User: How can a nanobody grip a site where charged side chains, exposed backbone and small helix residues lie side by side, and polar groups must trade water for new partners? The target is a bacterial CopG family transcriptional regulator, possibly one domain of it.

Target: MVSQEKRIGVVALAIHDRQARAASVNSIISQYADLVVGRMGVPYRERGLSIIALLVDGNTDALGAMTGKLGNIPGVKVRSVLLTAAGRELSPKEDS

Starting nanobody: EVQLVESGGGLVQAGGSLRLSCVASGITLSDDSLAWYRQPPGNERDWVATIEDDLLFYADSVKGRFTVSRDNAKNTLYLQMNSLEPEDTATYYCWDNDNEIWGQGTLVTVSS

Modelled complex:
Amino acid sequence: MVSQEKRIGVVALAIHDRQARAASVNSIISQYADLVVGRMGVPYRERGLSIIALLVDGNTDALGAMTGKLGNIPGVKVRSVLLTAAGRELSPKEDS
Amino acid sequence: EVQLVESGGGLVQAGGSLRLSCVASGITLSDDSLAWYRQPPGNERDWVATIEDDLLFYADSVKGRFTVSRDNAKNTLYLQMNSLEPEDTATYYCWDNDNEIWGQGTLVTVSS
Repeated sequence: MVSQEKRIGVVALAIHDRQARAASVNSIISQYADLVVGRMGVPYRERGLSIIALLVDGNTDALGAMTGKLGNIPGVKVRSVLLTAAGRELSPKEDS
Repeated sequence: EVQLVESGGGLVQAGGSLRLSCVASGITLSDDSLAWYRQPPGNERDWVATIEDDLLFYADSVKGRFTVSRDNAKNTLYLQMNSLEPEDTATYYCWDNDNEIWGQGTLVTVSS
């Protein structure tokens, strides 16, 4: 049995000096677009900081690959919060 | 003083195993997002594995061969490396994302 444990959650990014890093960050997120069900970003120019929240739904391997690549970028801080399991196939309607 | 100190690197033949340790002082690792990265000679640093709460993430190139773990009582992050390949040759660094601190690295050399 190969478990494709899927999780629903949020990946938060804090990006210092977004001018220097936004292209790399966006490129990585695009590589993993299948994981991302929603995205919000707030540029805080006064503090030189951008915050991106990604609403994610995907397997833990793919989530780890995305966050690991993002965390390798100097000035990018990444944190995951996985809120619920989405990984098992359930019938939308169960027989009574 | 806040620091991460890696150890356990060395020379090993292909197919062999090593266990790396990363001991923290001045900070507590217990709730942090922790990761291993590696820098092969002459190349960019690559992500290897992450432990975040109860979640374990691995790069495709090491999945099934490497295991990351944390011992909170010893304030230590581990990387168990099995079935080593010459391509695993690199300086391995531990990273504490929450405190934004790197270790100094430990060299792993895998000979064919």

Expert: It has to match both shape and chemistry across helices and strands. Every structure and binding verdict here is computed from a modelled interface, not measured. Substitutions are always in the binder, and numbering is sequential along each chain.

User: What happens with S to Q at position 33, L to S at position 55 and N to E at position 97?

Expert: These lie in CDR1, CDR2 and CDR3, respectively. The starting nanobody, our baseline, has no reliable placement on the target, so its contacts are unknown. The design ranks lower. It cannot be placed either, leaving the decline unexplained.

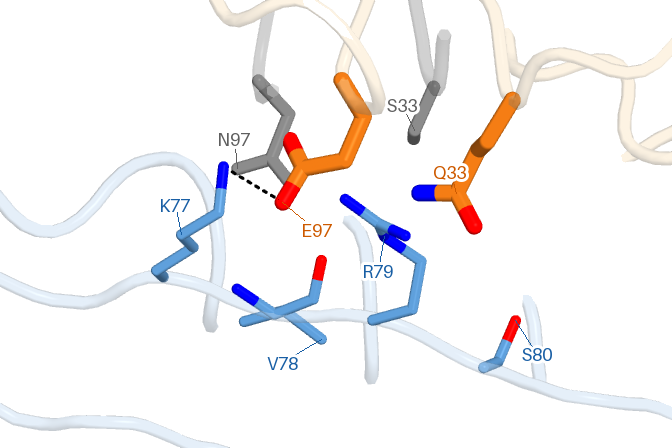
With old side chains gray, new ones orange and target residues blue, S to Q at position 33 and N to E at position 97 appear beside target K77 through S80. These views use one predicted model apiece and draw its polar contacts as dashes; the description keeps to bonds found in a majority of the models.

User: And D to L at position 32 with D to G at position 98?

Expert: The contacts of these CDR1 and CDR3 aspartates are likewise unknown. This ranks lower, with no dependable structure to say why, and the baseline stays.

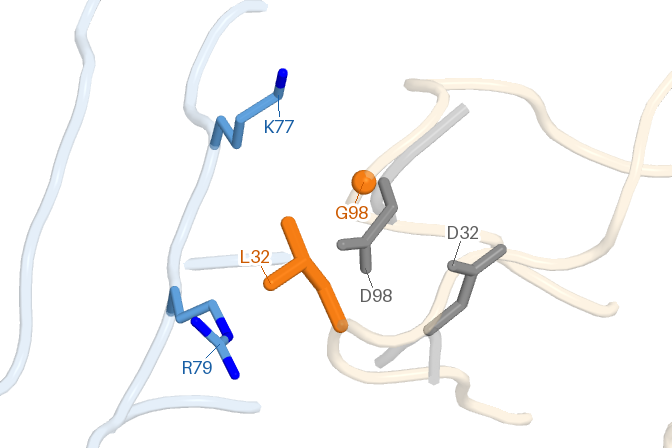
D to L at position 32 and D to G at position 98 appear with target K77 and R79.

User: What about L to I at position 29 and L to D at position 55?

Expert: Neither leucine, in CDR1 or CDR2, has a known partner. The modelled interface improves, making this the baseline. D55 forms a salt bridge with target R7, while I29 makes no consistent contact. The charge pair is the likelier cause, though neither substitution is isolated.

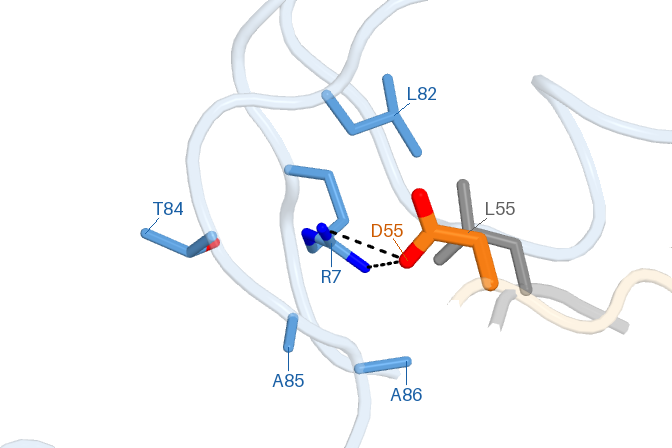
L to D at position 55 is shown with target R7 and L82.

User: How about S to E at position 33 and N to Y at position 97?

Expert: S33 rests against target R79, while N97 touches target K77 and hydrogen-bonds to the backbone of target V78. The design ranks far lower and has no reliable placement. A bulky tyrosine may not fit where the small amide reaches the backbone.

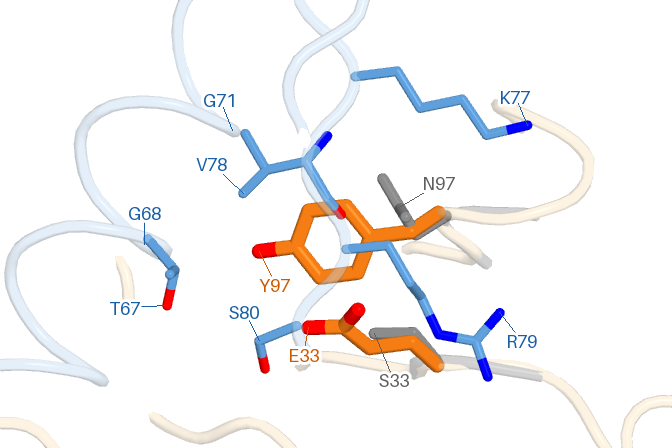
S to E at position 33 and N to Y at position 97 are overlaid on the baseline pose near target K77, V78 and R79.

User: What of E to Q at position 52 and D to L at position 55?

Expert: E52, in CDR2, pairs with target R79 and hydrogen-bonds to the side chain and backbone of target S80. D55 pairs with target R7. The modelled interface deteriorates, and the pose becomes uncertain, plausibly because both arginines lose an acidic partner.

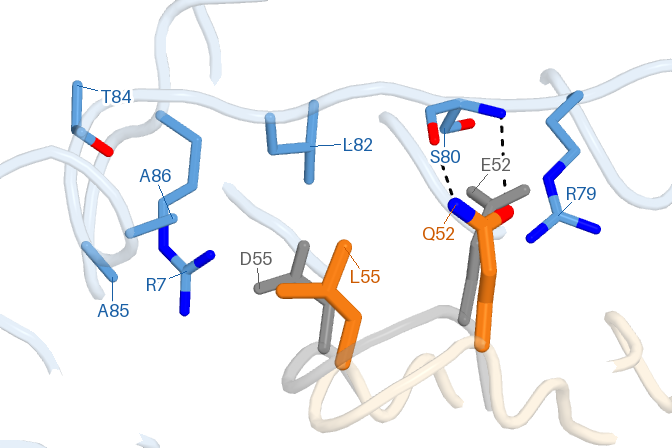
E to Q at position 52 and D to L at position 55 appear with target R7, R79 and S80.

User: And D to A at positions 31 and 54, with F to D at position 57?

Expert: D31 grazes target R79, D54 has no regular partner, and F57, in CDR2, covers target T60, L63, G64 and L82. The combination is predicted to destabilize the complex greatly. No clear pose emerges, perhaps because a carboxylate is costly to bury against that largely nonpolar patch.

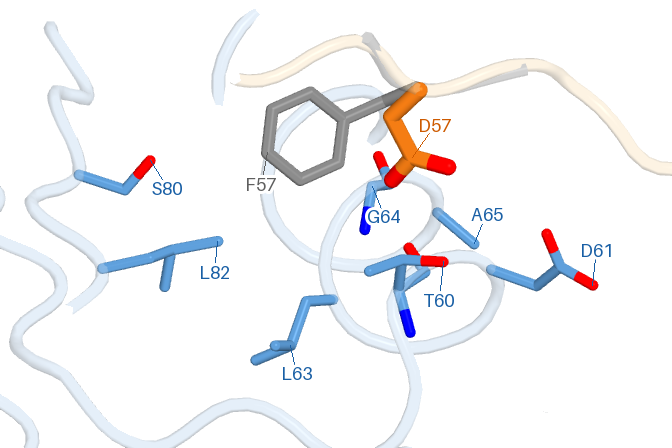
F to D at position 57 is overlaid on the baseline pose near target T60, L63, G64 and L82.

User: What follows from E to W at position 52, D to Y at position 54 and D to Q at position 98?

Expert: E52 and D98 both form salt bridges with target R79, while D54 has no lasting contact. This ranks far lower and cannot be placed with confidence. Lost charge pairing and added aromatic bulk could both contribute.

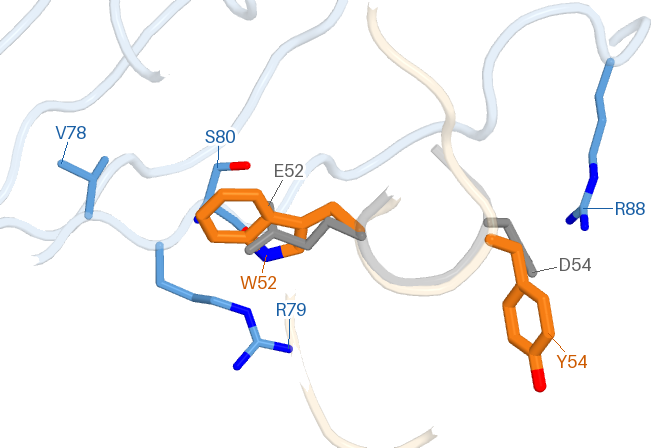
E to W at position 52 and D to Y at position 54 are superimposed on the baseline pose with target R79, S80 and R88.

User: How do D to I at position 55 and F to K at position 57 fare?

Expert: D55 pairs with target R7, and F57 lies against the patch around target G64. The modelled interface deteriorates sharply, leaving no trustworthy pose. The design probably gives up a salt bridge while forcing a charge onto a nonpolar surface.

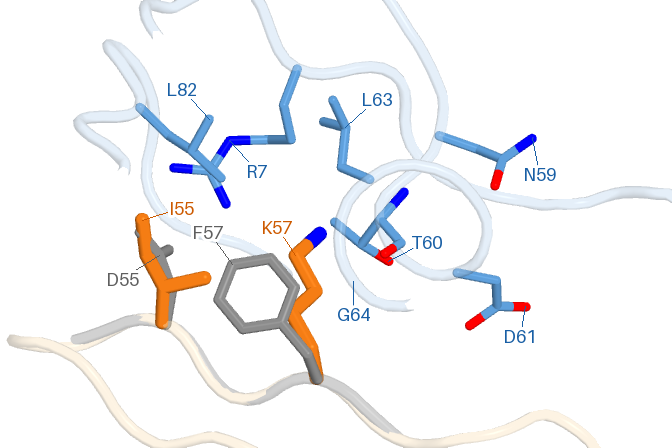
D to I at position 55 and F to K at position 57 are overlaid on the baseline pose near target R7, T60 and G64.

User: What about E to R at position 52 and D to N at position 98?

Expert: Both acids engage target R79. The design ranks far lower, with its placement unresolved. R52 would be expected to repel that arginine, and neutral N98 cannot offset the charge.

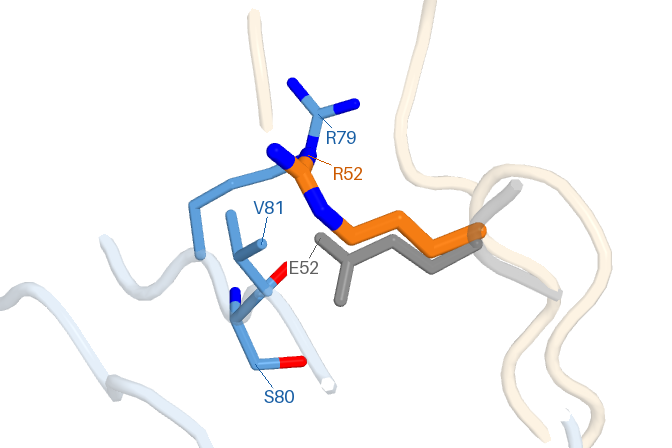
E to R at position 52 is superimposed on the baseline pose beside target R79, S80 and V81.

User: And N to V at position 97 with D to Q at position 98?

Expert: N97 bonds to the backbone of target V78, and D98 pairs with target R79. These substitutions are predicted to destabilize the complex severely. New contacts cannot be assigned, but valine's side chain cannot hydrogen-bond and glutamine lacks a charge, so CDR3 may lose its hold.

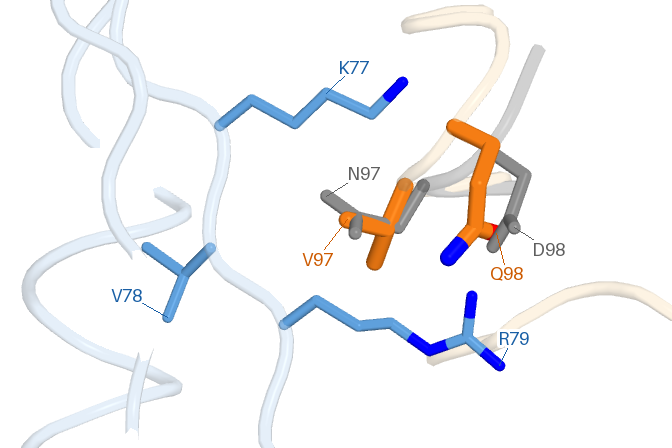
N to V at position 97 and D to Q at position 98 are overlaid on the baseline pose near target K77, V78 and R79.

User: What comes of S to K at position 33 and D to T at position 55?

Expert: S33 touches target R79, and D55 forms the salt bridge with target R7. The design ranks far higher and becomes the baseline. K33 lies along target R79 and hydrogen-bonds to the backbone of target V78, while T55 only brushes target R7, T60 and L82. Lysine's reach to the backbone plausibly outweighs the lost salt bridge, although the substitutions come together.

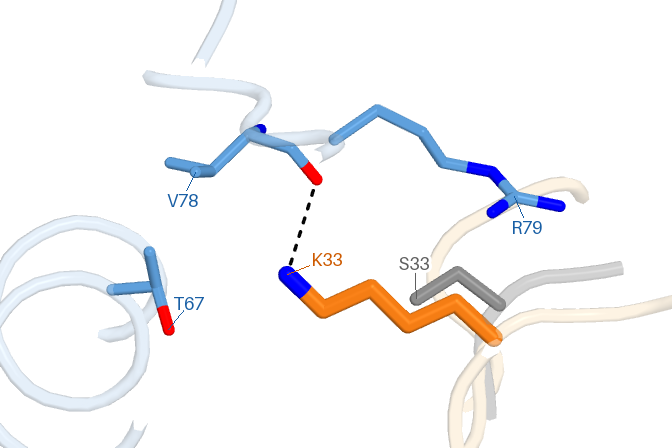
S to K at position 33 is shown with target T67, V78 and R79.

User: How about T to D at position 55 and F to M at position 57?

Expert: T55 has only those glancing contacts, and F57 still covers target T60, L63, G64 and L82. The pair is predicted to stabilize the complex, and both carry forward. D55 regains target R7, M57 rests on target T60 and G64, and the backbone of binder Y58 hydrogen-bonds to target D61. These polar gains may compensate for methionine's smaller footprint.

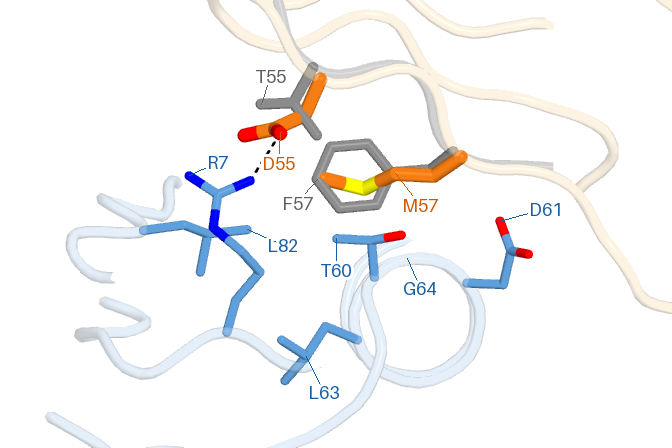
T to D at position 55 and F to M at position 57 appear with target R7, T60, D61 and G64.

User: And D to Y at position 53 with Y to S at position 58?

Expert: In CDR2, D53 pairs with target R79, and Y58 makes that backbone bond. This ranks lower. Y53 merely skims target R79, S80 and V81, while S58 keeps the bond and binder E52 gains packing against target R79. The missing salt bridge is the most apparent explanation.

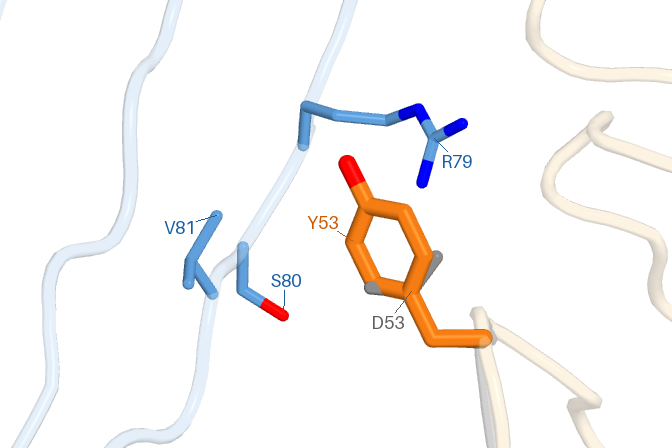
D to Y at position 53 is shown with target R79, S80 and V81.

User: What of N to Q at position 97 and E to R at position 100?

Expert: N97 bonds to the backbone of target V78, and E100, also in CDR3, forms a salt bridge with target K77. The modelled interface deteriorates greatly, with no dependable pose. Arginine probably repels the lysine, and the longer amide may miss the backbone.

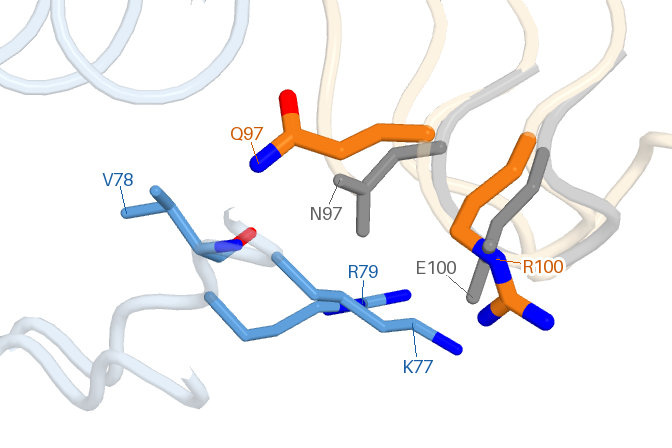
N to Q at position 97 and E to R at position 100 are overlaid on the baseline pose near target K77 and V78.

User: What happens with D to E at position 32, K to R at position 33 and D to S at position 54?

Expert: D32 hardly reaches target R79, K33 contacts target V78 and R79, and D54 has no consistent partner. The design ranks higher, and all three join the baseline. E32 forms a salt bridge with target R79. R33 still lies against that arginine but now hydrogen-bonds to the side chain and backbone of target T67, while S54 stays unengaged. Binder D31 loses its backbone bond to target R79, and binder D98 loses its links to target K77 and R79. The longer CDR1 side chains may more than repay those losses.

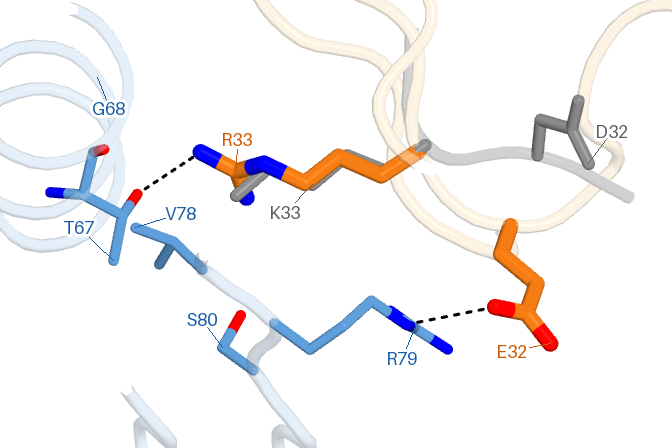
D to E at position 32 and K to R at position 33 appear with target T67, V78 and R79.

User: And D to L at position 55 with M to F at position 57?

Expert: D55 pairs with target R7, and M57 touches target T60 and G64. This ranks far lower. Both new side chains reach target L82, but the R7 salt bridge disappears, as do the links from binder E32 to target R79 and binder Y58 to target D61. Binder D60 also approaches the like-charged target D61. Although binder D98 regains target R79, the polar costs seem to exceed the gains.

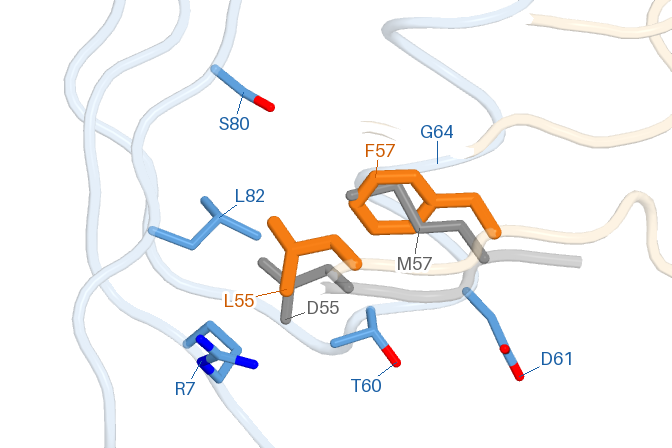
D to L at position 55 and M to F at position 57 appear with target R7, T60, G64 and L82.

User: How do E to R at position 52 and Y to W at position 58 fare?

Expert: E52 engages target R79 and S80, while Y58 bonds to target D61 through its backbone. The pair is predicted to destabilize the complex markedly, and the placement is uncertain. Repulsion from target R79 is again plausible, though tryptophan's bulk may contribute.

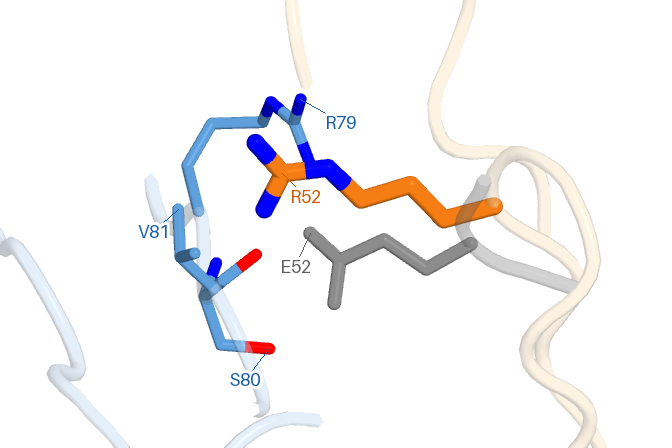
E to R at position 52 is overlaid on the baseline pose beside target R79, S80 and V81.

User: What about R to P at position 33, D to E at position 55 and L to Q at position 56?

Expert: R33 contacts target T67 and R79, D55 pairs with target R7, and L56 grazes target T60 and D61. The modelled interface deteriorates steeply, with no reliable pose. Proline cannot donate arginine's hydrogen bonds and may distort CDR1, but its effect is not isolated.

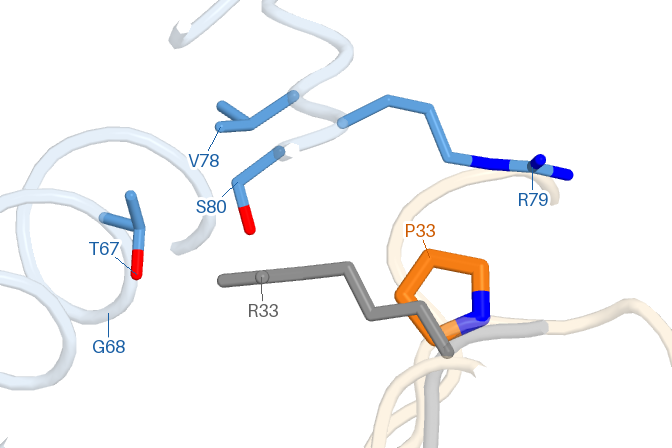
R to P at position 33 is superimposed on the baseline pose near target T67 and R79.

User: And E to D at position 32, D to S at position 55 and N to D at position 97?

Expert: E32 pairs with target R79, D55 with target R7, and N97 bonds to the backbone of target V78. The design ranks far lower. D32 disengages, and S55 only brushes target R7, T60 and L82. D97 keeps the bond and, like binder R33, now packs against target V78, while binder D98 recovers target K77 and R79. The lost salt bridges probably outweigh these additions.

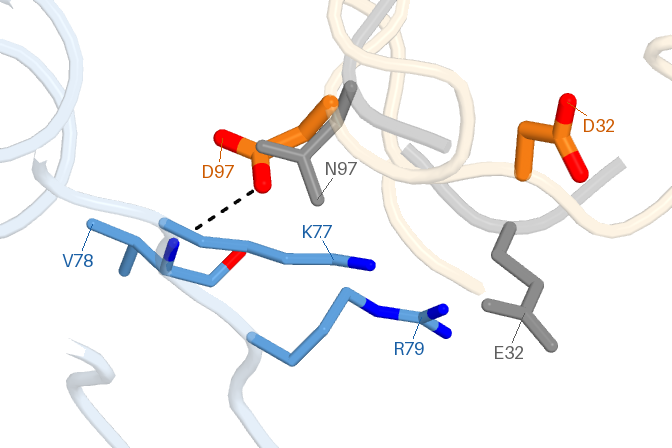
E to D at position 32 and N to D at position 97 appear with target K77, V78 and R79.

User: Which design is best overall?

Expert: The one carrying I29, E32, R33, S54, D55 and M57 ranks far higher than the start and has a confidently predicted interface.

Its sequence: EVQLVESGGGLVQAGGSLRLSCVASGITISDERLAWYRQPPGNERDWVATIEDSDLMYADSVKGRFTVSRDNAKNTLYLQMNSLEPEDTATYYCWDNDNEIWGQGTLVTVSS

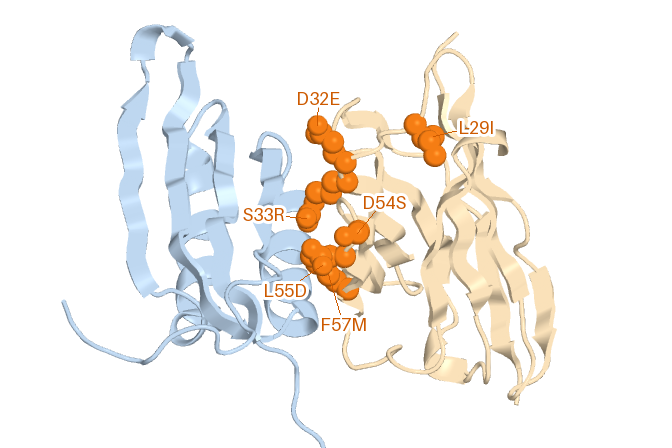
The whole complex shows the target in pale blue, the binder in pale orange and side chains that differ from the start as orange spheres.

User: What does this target want from a binder?

Expert: The predictions favor acids facing its basic residues: binder E32, E52 and D53 around target R79, D55 at target R7, and E100 at target K77. They also favor a long, basic hydrogen-bond donor at position 33, asparagine at position 97 against the backbone of target V78, and a nonpolar side chain at position 57 over target T60 and G64.

The unchanged framework completes the modelled interface. Binder Y37 and W47 lie on the helix around target G68, binder R45 bonds to target N72, and binder K63 pairs with target D61, which also bonds to the backbone of Y58 in CDR2.

Because substitutions come in groups, individual preferences remain inferences. The predictions argue against positive charge at positions 52 and 100, either charge at 57, proline at 33, and trading salt bridges for hydrophobic bulk.